User: I want to understand what makes a nanobody bind this target better, starting from one design. The target is a DUF2258 domain-containing protein from the TACK group of archaea.
Target sequence: MPVQRFSLSLTCKGAIFKAKRWFYATFYSRASDNVKELNKKAWAEFSRKIIEQVNSRGAADKPARLAIEYEVGPNQEFKPISAHVEVFEMKSIDSFKVPAPGVEPEEKAKLTAELEALIRKAKESGLSLEELLKQLRTS
Starting nanobody sequence: EVQLVESGGGLVQTGDSLRLSCAASGSTSDIDESAWFRQAPGKQRELVARVDFDDDKSYADFAKVRFTISRDTAKQTVYLQMSSLRPEDTAVYYCAVEGDANLYWGQGTQVTVSS

Folding the sequences together gives this model.
Amino acid sequence: MPVQRFSLSLTCKGAIFKAKRWFYATFYSRASDNVKELNKKAWAEFSRKIIEQVNSRGAADKPARLAIEYEVGPNQEFKPISAHVEVFEMKSIDSFKVPAPGVEPEEKAKLTAELEALIRKAKESGLSLEELLKQLRTS
Amino acid sequence: EVQLVESGGGLVQTGDSLRLSCAASGSTSDIDESAWFRQAPGKQRELVARVDFDDDKSYADFAKVRFTISRDTAKQTVYLQMSSLRPEDTAVYYCAVEGDANLYWGQGTQVTVSS
């Protein structure tokens, strides 16, 4: 039994659009005039049902992968059997920065410079650096 | 392969408008579908709008009235016109396209809407 598989699409509607292009290339452009209209009607009824199911499941806006199971009649008739719709969600599972070797974050560099300036000023004023740091830790 | 560059994001106030652009470059072939997605911190990436080769457009419910997707095929560029912006529209906005059975994503552009 033939199955046409399609790659992942950004949306279910995009997946159905790709299947529509495959249908027309395979069962419309190559078919006799009488069979063209039968195939177009079969596709329209089938794709409408897919769209209705996708909408009823709230899946229309989500990434999806489509596969169509079908048969081919003796006069090149398109006979759809089923559609398999895989629906996906995208989630960010991590986000982080990797600094280049030897590069410090600008914010840390600024804070370090400010701290060094304050420590220098405290030493000039006769304050015990060790005692001041203990006070900050217990605060 | 295809590279996507978003632009037009920024910091704006509630009620303002912004227009996002997504320029495709590199080995650009027929693009079957172009879309804008957005992702706020801690949330799933969600569709905002999509347009296909036949210029058929679809929008998420929150975007149907306030946002418009369009494309300029000569420039290989997709736009998102955003109006009546709200704080809940704050997110990174991503351009995405499908071409030759491949999906391509832009780096994202930040949109921040202050109250």
């Amino acid at each position: 039994m033939p199955v046409q598989r399609f790659s992942l699409s950004l949306t279910c509607k995009g997946a159905i659009f790709k299947a529509k292009r495959w249908f027309y290339a395979t069962f419309y452009s190559r078919a006799s005039d009488n069979v063209k209209e039968l195939n177009k009607k079969a596709w329209a009824e089938f794709s409408r049902k897919i769209i209705e199911q996708v909408n009823s499941r709230g899946a229309a806006d989500k990434p999806a992968r489509l596969a169509i199971e079908y048969e081919v009649g003796p006069n090149q008739e398109f006979k759809p059997i089923s559609a398999h719709v895989e629906v996906f969600e995208m989630k960010s599972i991590d986000s982080f920065k990797v600094p280049a070797p030897g590069v410090e974050p600008e914010e840390k560099a600024k804070l370090t410079a400010e701290l060094e300036a304050l420590i220098r000023k405290a030493k000039e004023s006769g304050l015990s650096l060790e005692e001041l740091l203990k006070q900050l830790r217990t605060s | 392969e295809v590279q996507l560059v978003e632009s037009g994001g920024g910091l704006v106030q509630t009620g303002d408008s912004l227009r996002l652009s997504c320029a495709a470059s590199g080995s650009t072939s027929d693009i079957d579908e172009s879309a804008w997605f957005r992702q706020a911190p801690g949330k799933q990436r969600e569709l905002v709008a999509r347009v296909d080769f036949d210029d058929d457009k679809s929008y998420a419910d929150f975007a149907k009235v306030r946002f418009t997707i369009s494309r300029d095929t000569a420039k290989q560029t997709v736009y998102l016109q955003m109006s009546s912006l709200r704080p809940e529209d704050t997110a990174v906005y991503y351009c995405a396209v499908e071409g030759d059975a491949n999906l391509y994503w832009g780096q994202g552009t930040q949109v921040t809407v202050s109250s």
How does the starting design sit on it?

Model: In the modelled complex, residues numbered sequentially along each chain, the nanobody covers a target loop from Ser7 to Thr11, the helix that follows it, and a second loop around Met90. The middle is greasy: binder residues Phe37, Ala96, Leu103 and Trp105 lie against target Leu10, with Phe37 and Trp105 also touching Met90. Around it the target is basic. Binder Asp32 pairs with target Arg21, Asp56 with Lys13, and Glu98 with Lys18. In CDR2, Asp52, Phe53 and Asp54 rest on target Phe17, while Arg50 lies along Thr11 and Lys13. Glu33 hydrogen-bonds to Thr11, and Ser58 to Lys13. All of this is computational: the structures are models, and every change in binding is a prediction, not a measurement.

User: That design is the baseline, then. Take Ser58 in CDR2, beside target Lys13. Judge the Ser58 to Glu mutant: does binding to the target drop?

Model: Yes, it is predicted to drop by a large margin, so the baseline stays as it is. Serine's hydrogen bond to Lys13 is gone, and the model finds no reliable placement for the glutamate. An acid might be expected to suit a lysine, but target Asp61 is also close by, and repulsion between the two negative charges may be part of the problem.

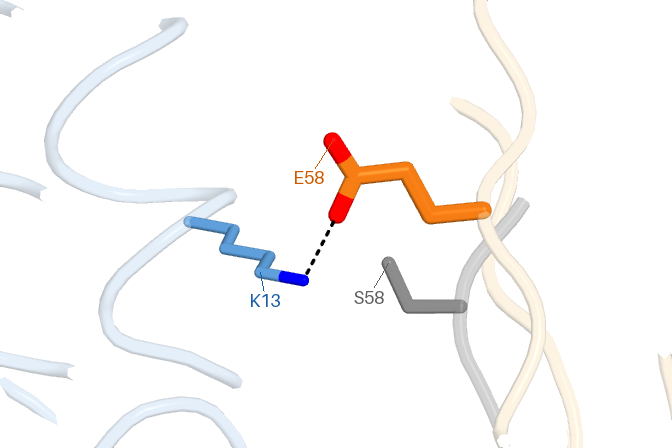
Ser58 to Glu beside target Lys13, with the old side chain in gray, the new one in orange and the target's residues in blue. Only one of the repeated predictions is pictured each time, with dashes for its possible hydrogen bonds; only those that persist from model to model count as bonds in the text.

User: What about Glu33 in CDR1, which sits over Leu10 and Thr11? Could Glu33 to Phe boost the binder's affinity for the target?

Model: No, it is predicted to weaken binding, and by a large margin. The baseline keeps Glu33. That glutamate lies against Leu10 and hydrogen-bonds to Thr11. Phenylalanine might look at home near a leucine, but its side chain cannot form hydrogen bonds, which probably costs the link to Thr11. The mutant's own pose is uncertain, so the details remain open.

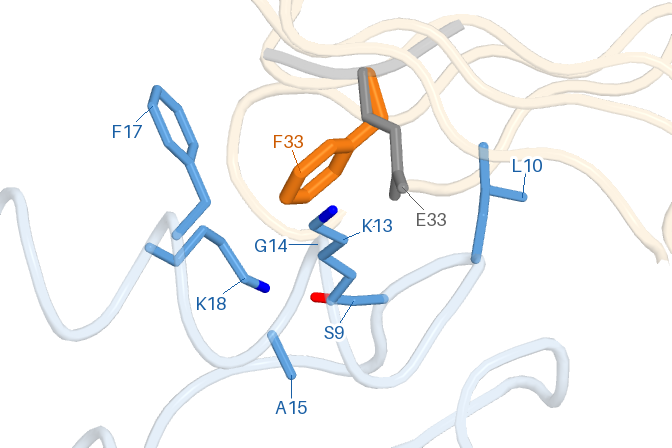
Glu33 to Phe, laid onto the earlier design's pose, near target Leu10, Lys13, Gly14 and Phe17.

User: Now CDR3. Suppose Leu103 to Pro were introduced into the binder. What would happen to its binding?

Model: It would probably weaken, and the baseline is unchanged. Leu103 is a greasy side chain resting on target Leu8 and Leu10. Proline is smaller and its rigid ring restricts the backbone, so the loop may no longer settle in the same way. The model gives no dependable position for the new residue, so that is only an inference.

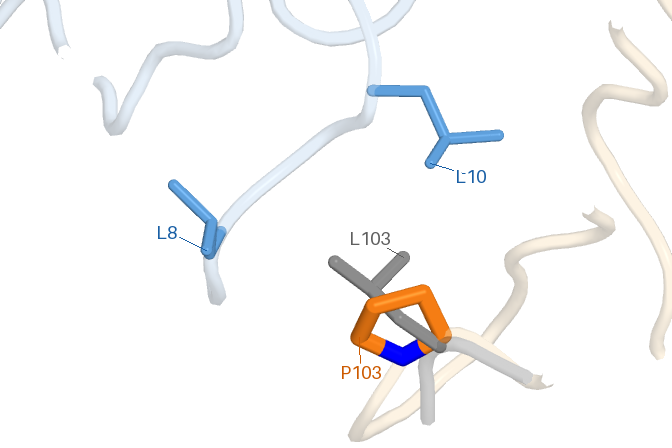
Leu103 to Pro near target Leu8 and Leu10.

User: Staying in CDR3, Glu98 forms a salt bridge with target Lys18. Would the binder bind better or worse after Glu98 to Asp?

Model: Better, by a large predicted margin, so this mutation joins the baseline. Aspartate carries the same charge on a shorter side chain. It keeps the salt bridge with Lys18 and now also rests on Leu10. Contacts shift elsewhere too: Asp54 gains a salt bridge with target Lys20, Asp32 reaches Phe17, and Glu33 touches Thr11. The shorter acid may let the whole interface settle more closely, though the contacts cannot show which of these changes matters most.

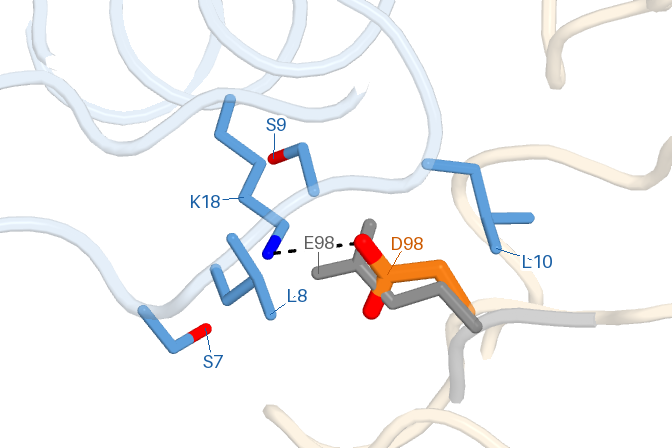
Glu98 to Asp near target Leu10 and Lys18.

User: With Asp98 in the baseline, Asp54 in CDR2 touches Phe17 and pairs with Lys20. Does binding survive Asp54 to Tyr intact?

Model: No, it weakens in the prediction, and Asp54 stays. Tyrosine still lies against target Phe17, as one aromatic ring near another might. But it has no negative charge to offer Lys20, so the salt bridge disappears, which is the likeliest reason for the loss. Neighbouring Asp52 also loses its contact with Phe17.

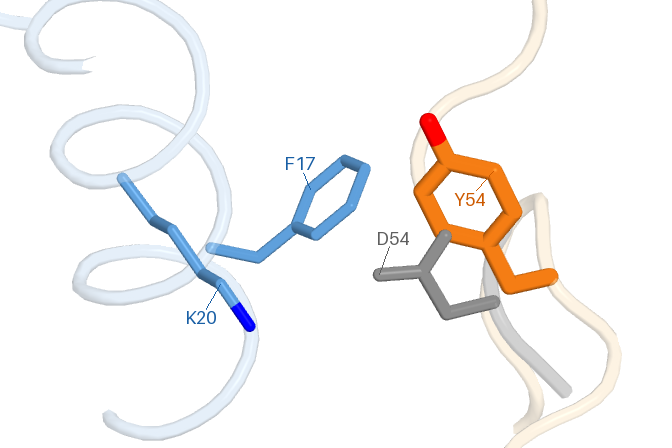
Asp54 to Tyr near target Phe17 and Lys20.

User: Back to Leu103, which in the current baseline touches Leu8, Ser9 and Leu10. I would be grateful to learn whether the Leu103 to Asn mutant is expected to keep, gain or lose binding to the target.

Model: Likely to keep it, at about the same level, so the baseline does not change. Asparagine swaps a greasy contact for a polar one: its side chain hydrogen-bonds to the backbone of target Leu8 while still resting on Leu10. Asp98 also gains a hydrogen bond to Ser9, whereas Trp105 loses its contact with Leu10. The gains and losses seem to balance. Unlike proline, asparagine does not lock the loop's backbone.

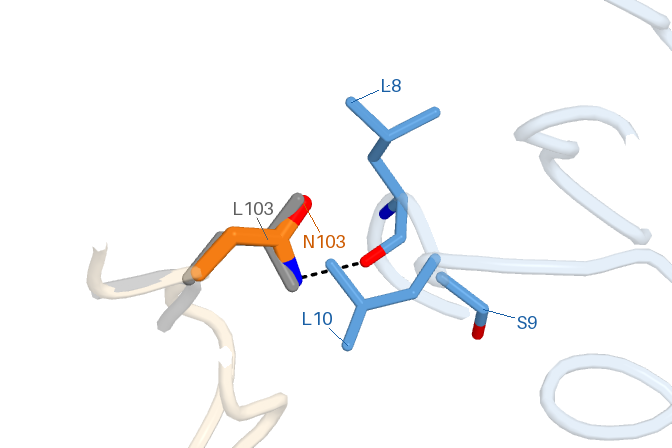
Leu103 to Asn near target Leu8, Ser9 and Leu10.

User: And position 58 again, where serine hydrogen-bonds to Lys13. Judge the Ser58 to Gln mutant: does binding to the target drop?

Model: No, it is predicted to hold steady, and the baseline keeps serine. Glutamine lies against Lys13 and hydrogen-bonds to target Asp61. It is about as large as glutamate but uncharged, so size alone is unlikely to explain why glutamate does so badly here. The comparison fits the idea that a negative charge near Asp61 is the trouble.

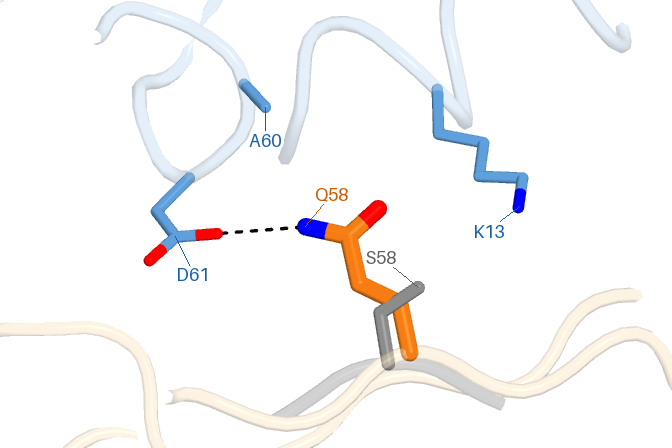
Ser58 to Gln near target Lys13 and Asp61.

User: Phe53 in CDR2 lies against target Phe17. Could Phe53 to Gly boost the binder's affinity?

Model: Yes, it is predicted to strengthen binding, so Gly53 joins Asp98 in the baseline. The contacts do not explain why. Glycine has no side chain, and almost nothing of the contact with Phe17 remains. Arg45 also lets go of Met90, and Leu103 of Ser9. The only listed gain is Asp32 resting on Lys18. What the prediction does suggest is that the phenylalanine is not needed, even though it touches another aromatic residue.

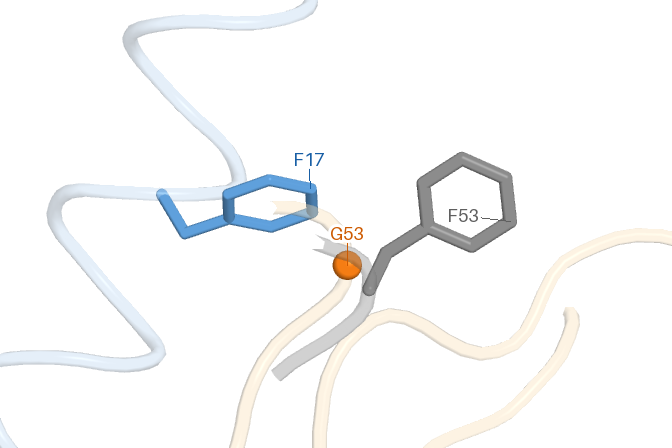
Phe53 to Gly near target Phe17.

User: Ile31 in CDR1 has no lasting contact with the target. Suppose Ile31 to Val were introduced. What would happen to binding?

Model: Probably little change at all, and the baseline keeps isoleucine. Valine is a slightly smaller greasy residue, and it makes no lasting contact with the target either. A mild swap away from the interface plausibly has little to act on.

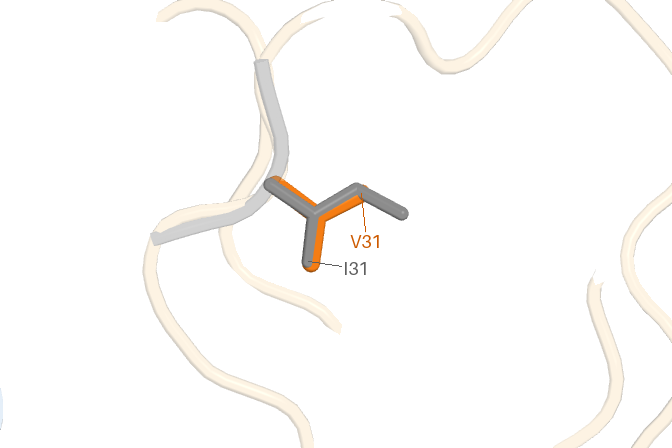
Ile31 to Val, with no target residue close enough to be drawn.

User: Asp98 now rests on Leu10 and pairs with Lys18. Would the binder bind better or worse after Asp98 to Gln?

Model: Worse, according to the prediction, so Asp98 stays. Glutamine is polar but uncharged. Its side chain hydrogen-bonds to the backbone of target Leu8 and Leu10 and touches Ser9, but it cannot make the salt bridge with Lys18. Asp32 picks up a pairing with Lys18, Glu33 hydrogen-bonds to the backbone of Leu10, and the backbone of Asp100 hydrogen-bonds to Ser7. Against that, Arg50 leaves Thr11 and Leu103 leaves Leu8. The new hydrogen bonds apparently do not make up for the lost charge and contacts.

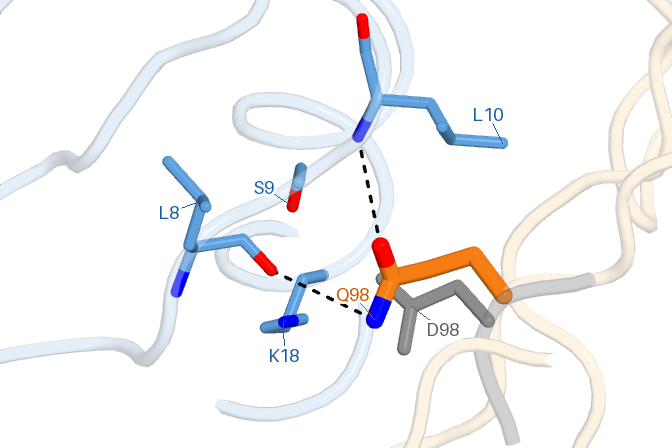
Asp98 to Gln near target Leu8, Ser9, Leu10 and Lys18.

User: Arg50 in CDR2 puzzles me: a positive residue beside positive Lys13. Does binding survive Arg50 to Asp intact?

Model: No, it is predicted to weaken severely, and the baseline keeps arginine. On charge alone the mutation looks sensible, since Asp50 does form a salt bridge with Lys13. But the long arginine side chain lies along both Thr11 and Lys13, and the short aspartate gives up that coverage. Ser58 loses its hydrogen bond to Lys13 as well. Reach seems to matter more here than matching the charge.

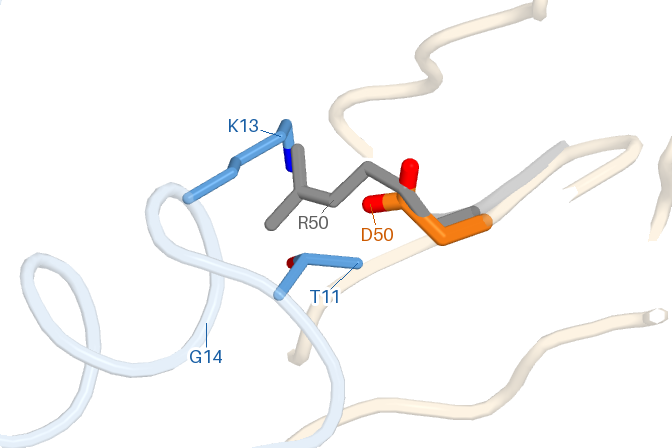
Arg50 to Asp near target Thr11, Lys13 and Gly14.

User: Ser34 in CDR1 has no lasting contact with the target. I would be grateful to learn whether Ser34 to Met is expected to keep, gain or lose binding.

Model: Likely to keep it, with about the same predicted strength, so Ser34 remains in the baseline. Methionine is larger and greasier than serine, but it makes no steady contact with the target either. Its added bulk appears neither to help nor to disturb the interface.

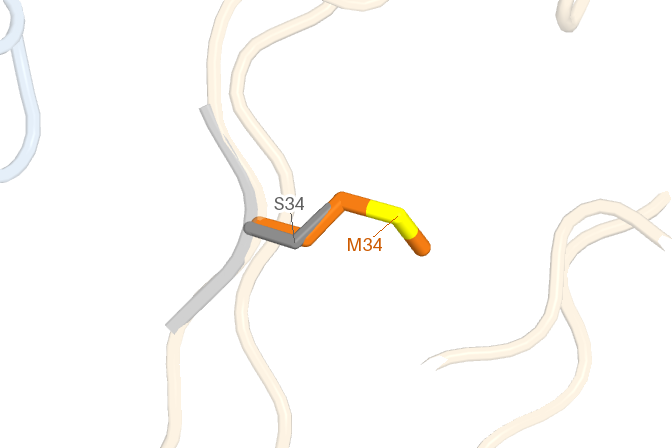
Ser34 to Met, with no target residue close enough to be drawn.

User: Asp32, also in CDR1, touches Phe17 and Lys18 and pairs with Arg21. Judge the Asp32 to Tyr mutant: does binding to the target drop?

Model: No, it holds about steady in the prediction, and the baseline keeps aspartate. Tyrosine loses the salt bridge with Arg21 but lies across Phe17, Lys18 and Arg21. Its broad aromatic ring probably makes up in contact for what it lacks in charge.

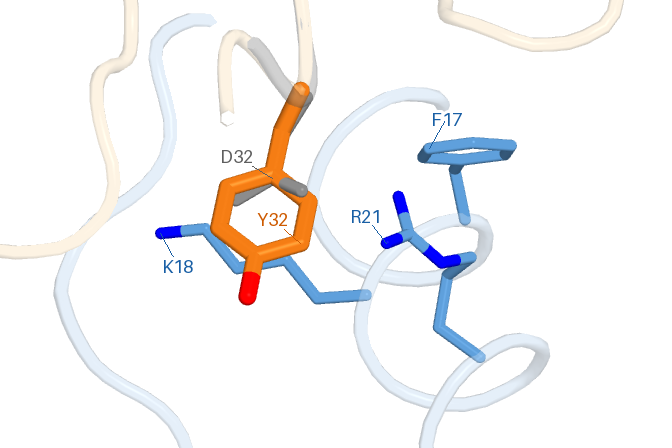
Asp32 to Tyr near target Phe17, Lys18 and Arg21.

User: Back to position 50. Could Arg50 to His boost the binder's affinity?

Model: No, a large loss of binding is predicted, and Arg50 stays. Histidine does hold on to Thr11, with a hydrogen bond as well as direct contact, but it no longer reaches Lys13. Glu33 gains a hydrogen bond to the backbone of Leu10 but loses its contact with Thr11, while Leu103 touches Ser9. Aspartate and histidine both lack arginine's length, and neither covers Thr11 and Lys13 together as it does.

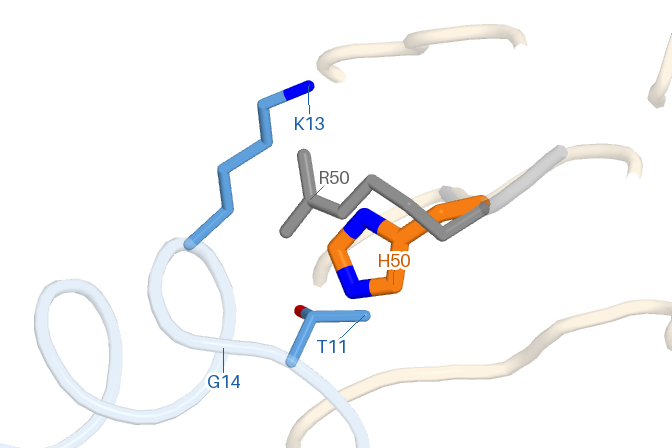
Arg50 to His near target Thr11, Lys13 and Gly14.

User: Ala101 in CDR3 only grazes target Ser7. Suppose Ala101 to Asp were introduced. What would happen to binding?

Model: Probably little change, so the baseline keeps alanine. Aspartate is polar and gains a hydrogen bond to Ser7, yet the prediction shows no clear benefit. This contact is at the end of the target loop, and one more polar link there seems to add little.

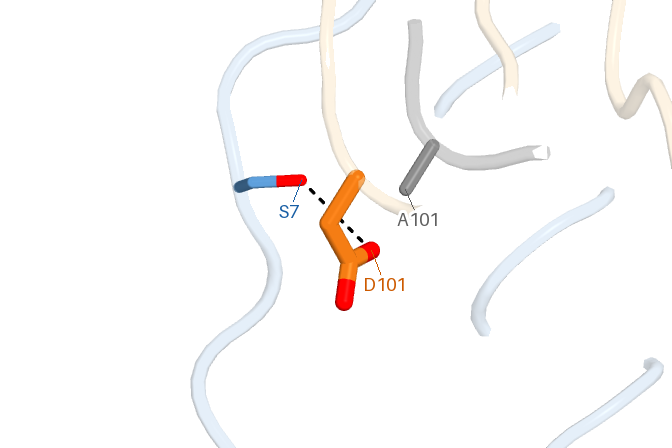
Ala101 to Asp near target Ser7.

User: Asp56 in CDR2 forms a salt bridge with Lys13. Would the binder bind better or worse after Asp56 to Ser?

Model: Neither; predicted binding should be similar, and the baseline keeps aspartate. Serine is uncharged and makes no steady contact with the target, so the salt bridge is simply lost. Since predicted binding hardly moves, that pairing probably contributes little, perhaps because Arg50 and Ser58 still engage Lys13.

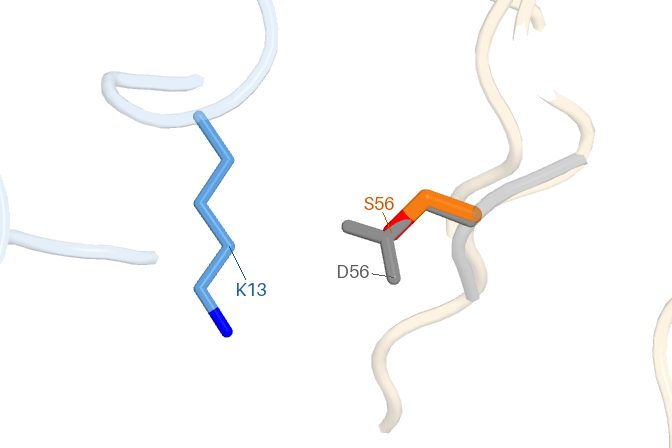
Asp56 to Ser near target Lys13.

User: Which design is the overall best, then?

Model: The baseline as it now stands: the starting nanobody with Glu98 to Asp and Phe53 to Gly. It is predicted to bind far better than the start, and its modelled interface is confident.
Final nanobody sequence: EVQLVESGGGLVQTGDSLRLSCAASGSTSDIDESAWFRQAPGKQRELVARVDGDDDKSYADFAKVRFTISRDTAKQTVYLQMSSLRPEDTAVYYCAVDGDANLYWGQGTQVTVSS

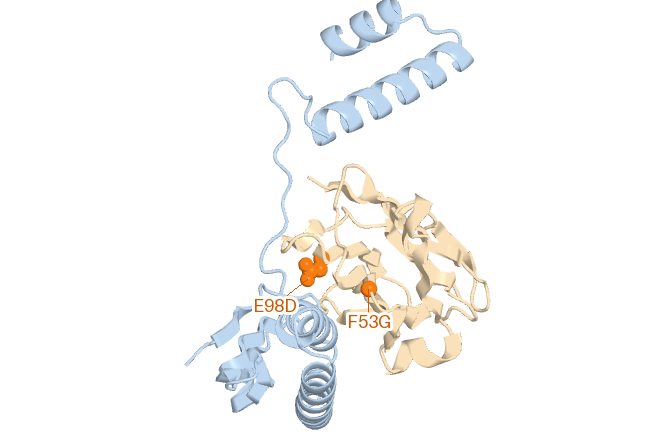
The whole final complex, with the target in pale blue, the binder in pale orange, and the side chains at positions 53 and 98 as orange spheres.

User: So what does this target want from a binder?

Model: The predictions favor a greasy center with well-placed acids around it. Binder Phe37, Ala96, Leu103 and Trp105 cover target Leu10, though only Leu103 is tested. There, leucine or asparagine is expected to serve, while proline is best avoided.

Position 98 favors a short acid: aspartate is predicted to beat both the longer glutamate and the uncharged glutamine. Position 54 also favors aspartate, which can pair with Lys20, over tyrosine. Not every salt bridge matters equally, though: losing the one at position 56 or 32 is predicted to change little, with tyrosine a workable alternative at 32.

Position 50 favors the long arginine across Thr11 and Lys13, despite the like charges; aspartate and histidine are both expected to be costly. Position 33 favors glutamate, which can hydrogen-bond to Thr11, over phenylalanine. Position 58 accepts serine or glutamine, but glutamate is best avoided.

At position 53 glycine is favored over phenylalanine, for reasons the contacts leave unclear. The tested changes at positions 31, 34 and 101 are predicted to make little difference. The broader lesson is that adding a contact, or even a salt bridge, does not guarantee stronger predicted binding: what matters is also what the new side chain gives up.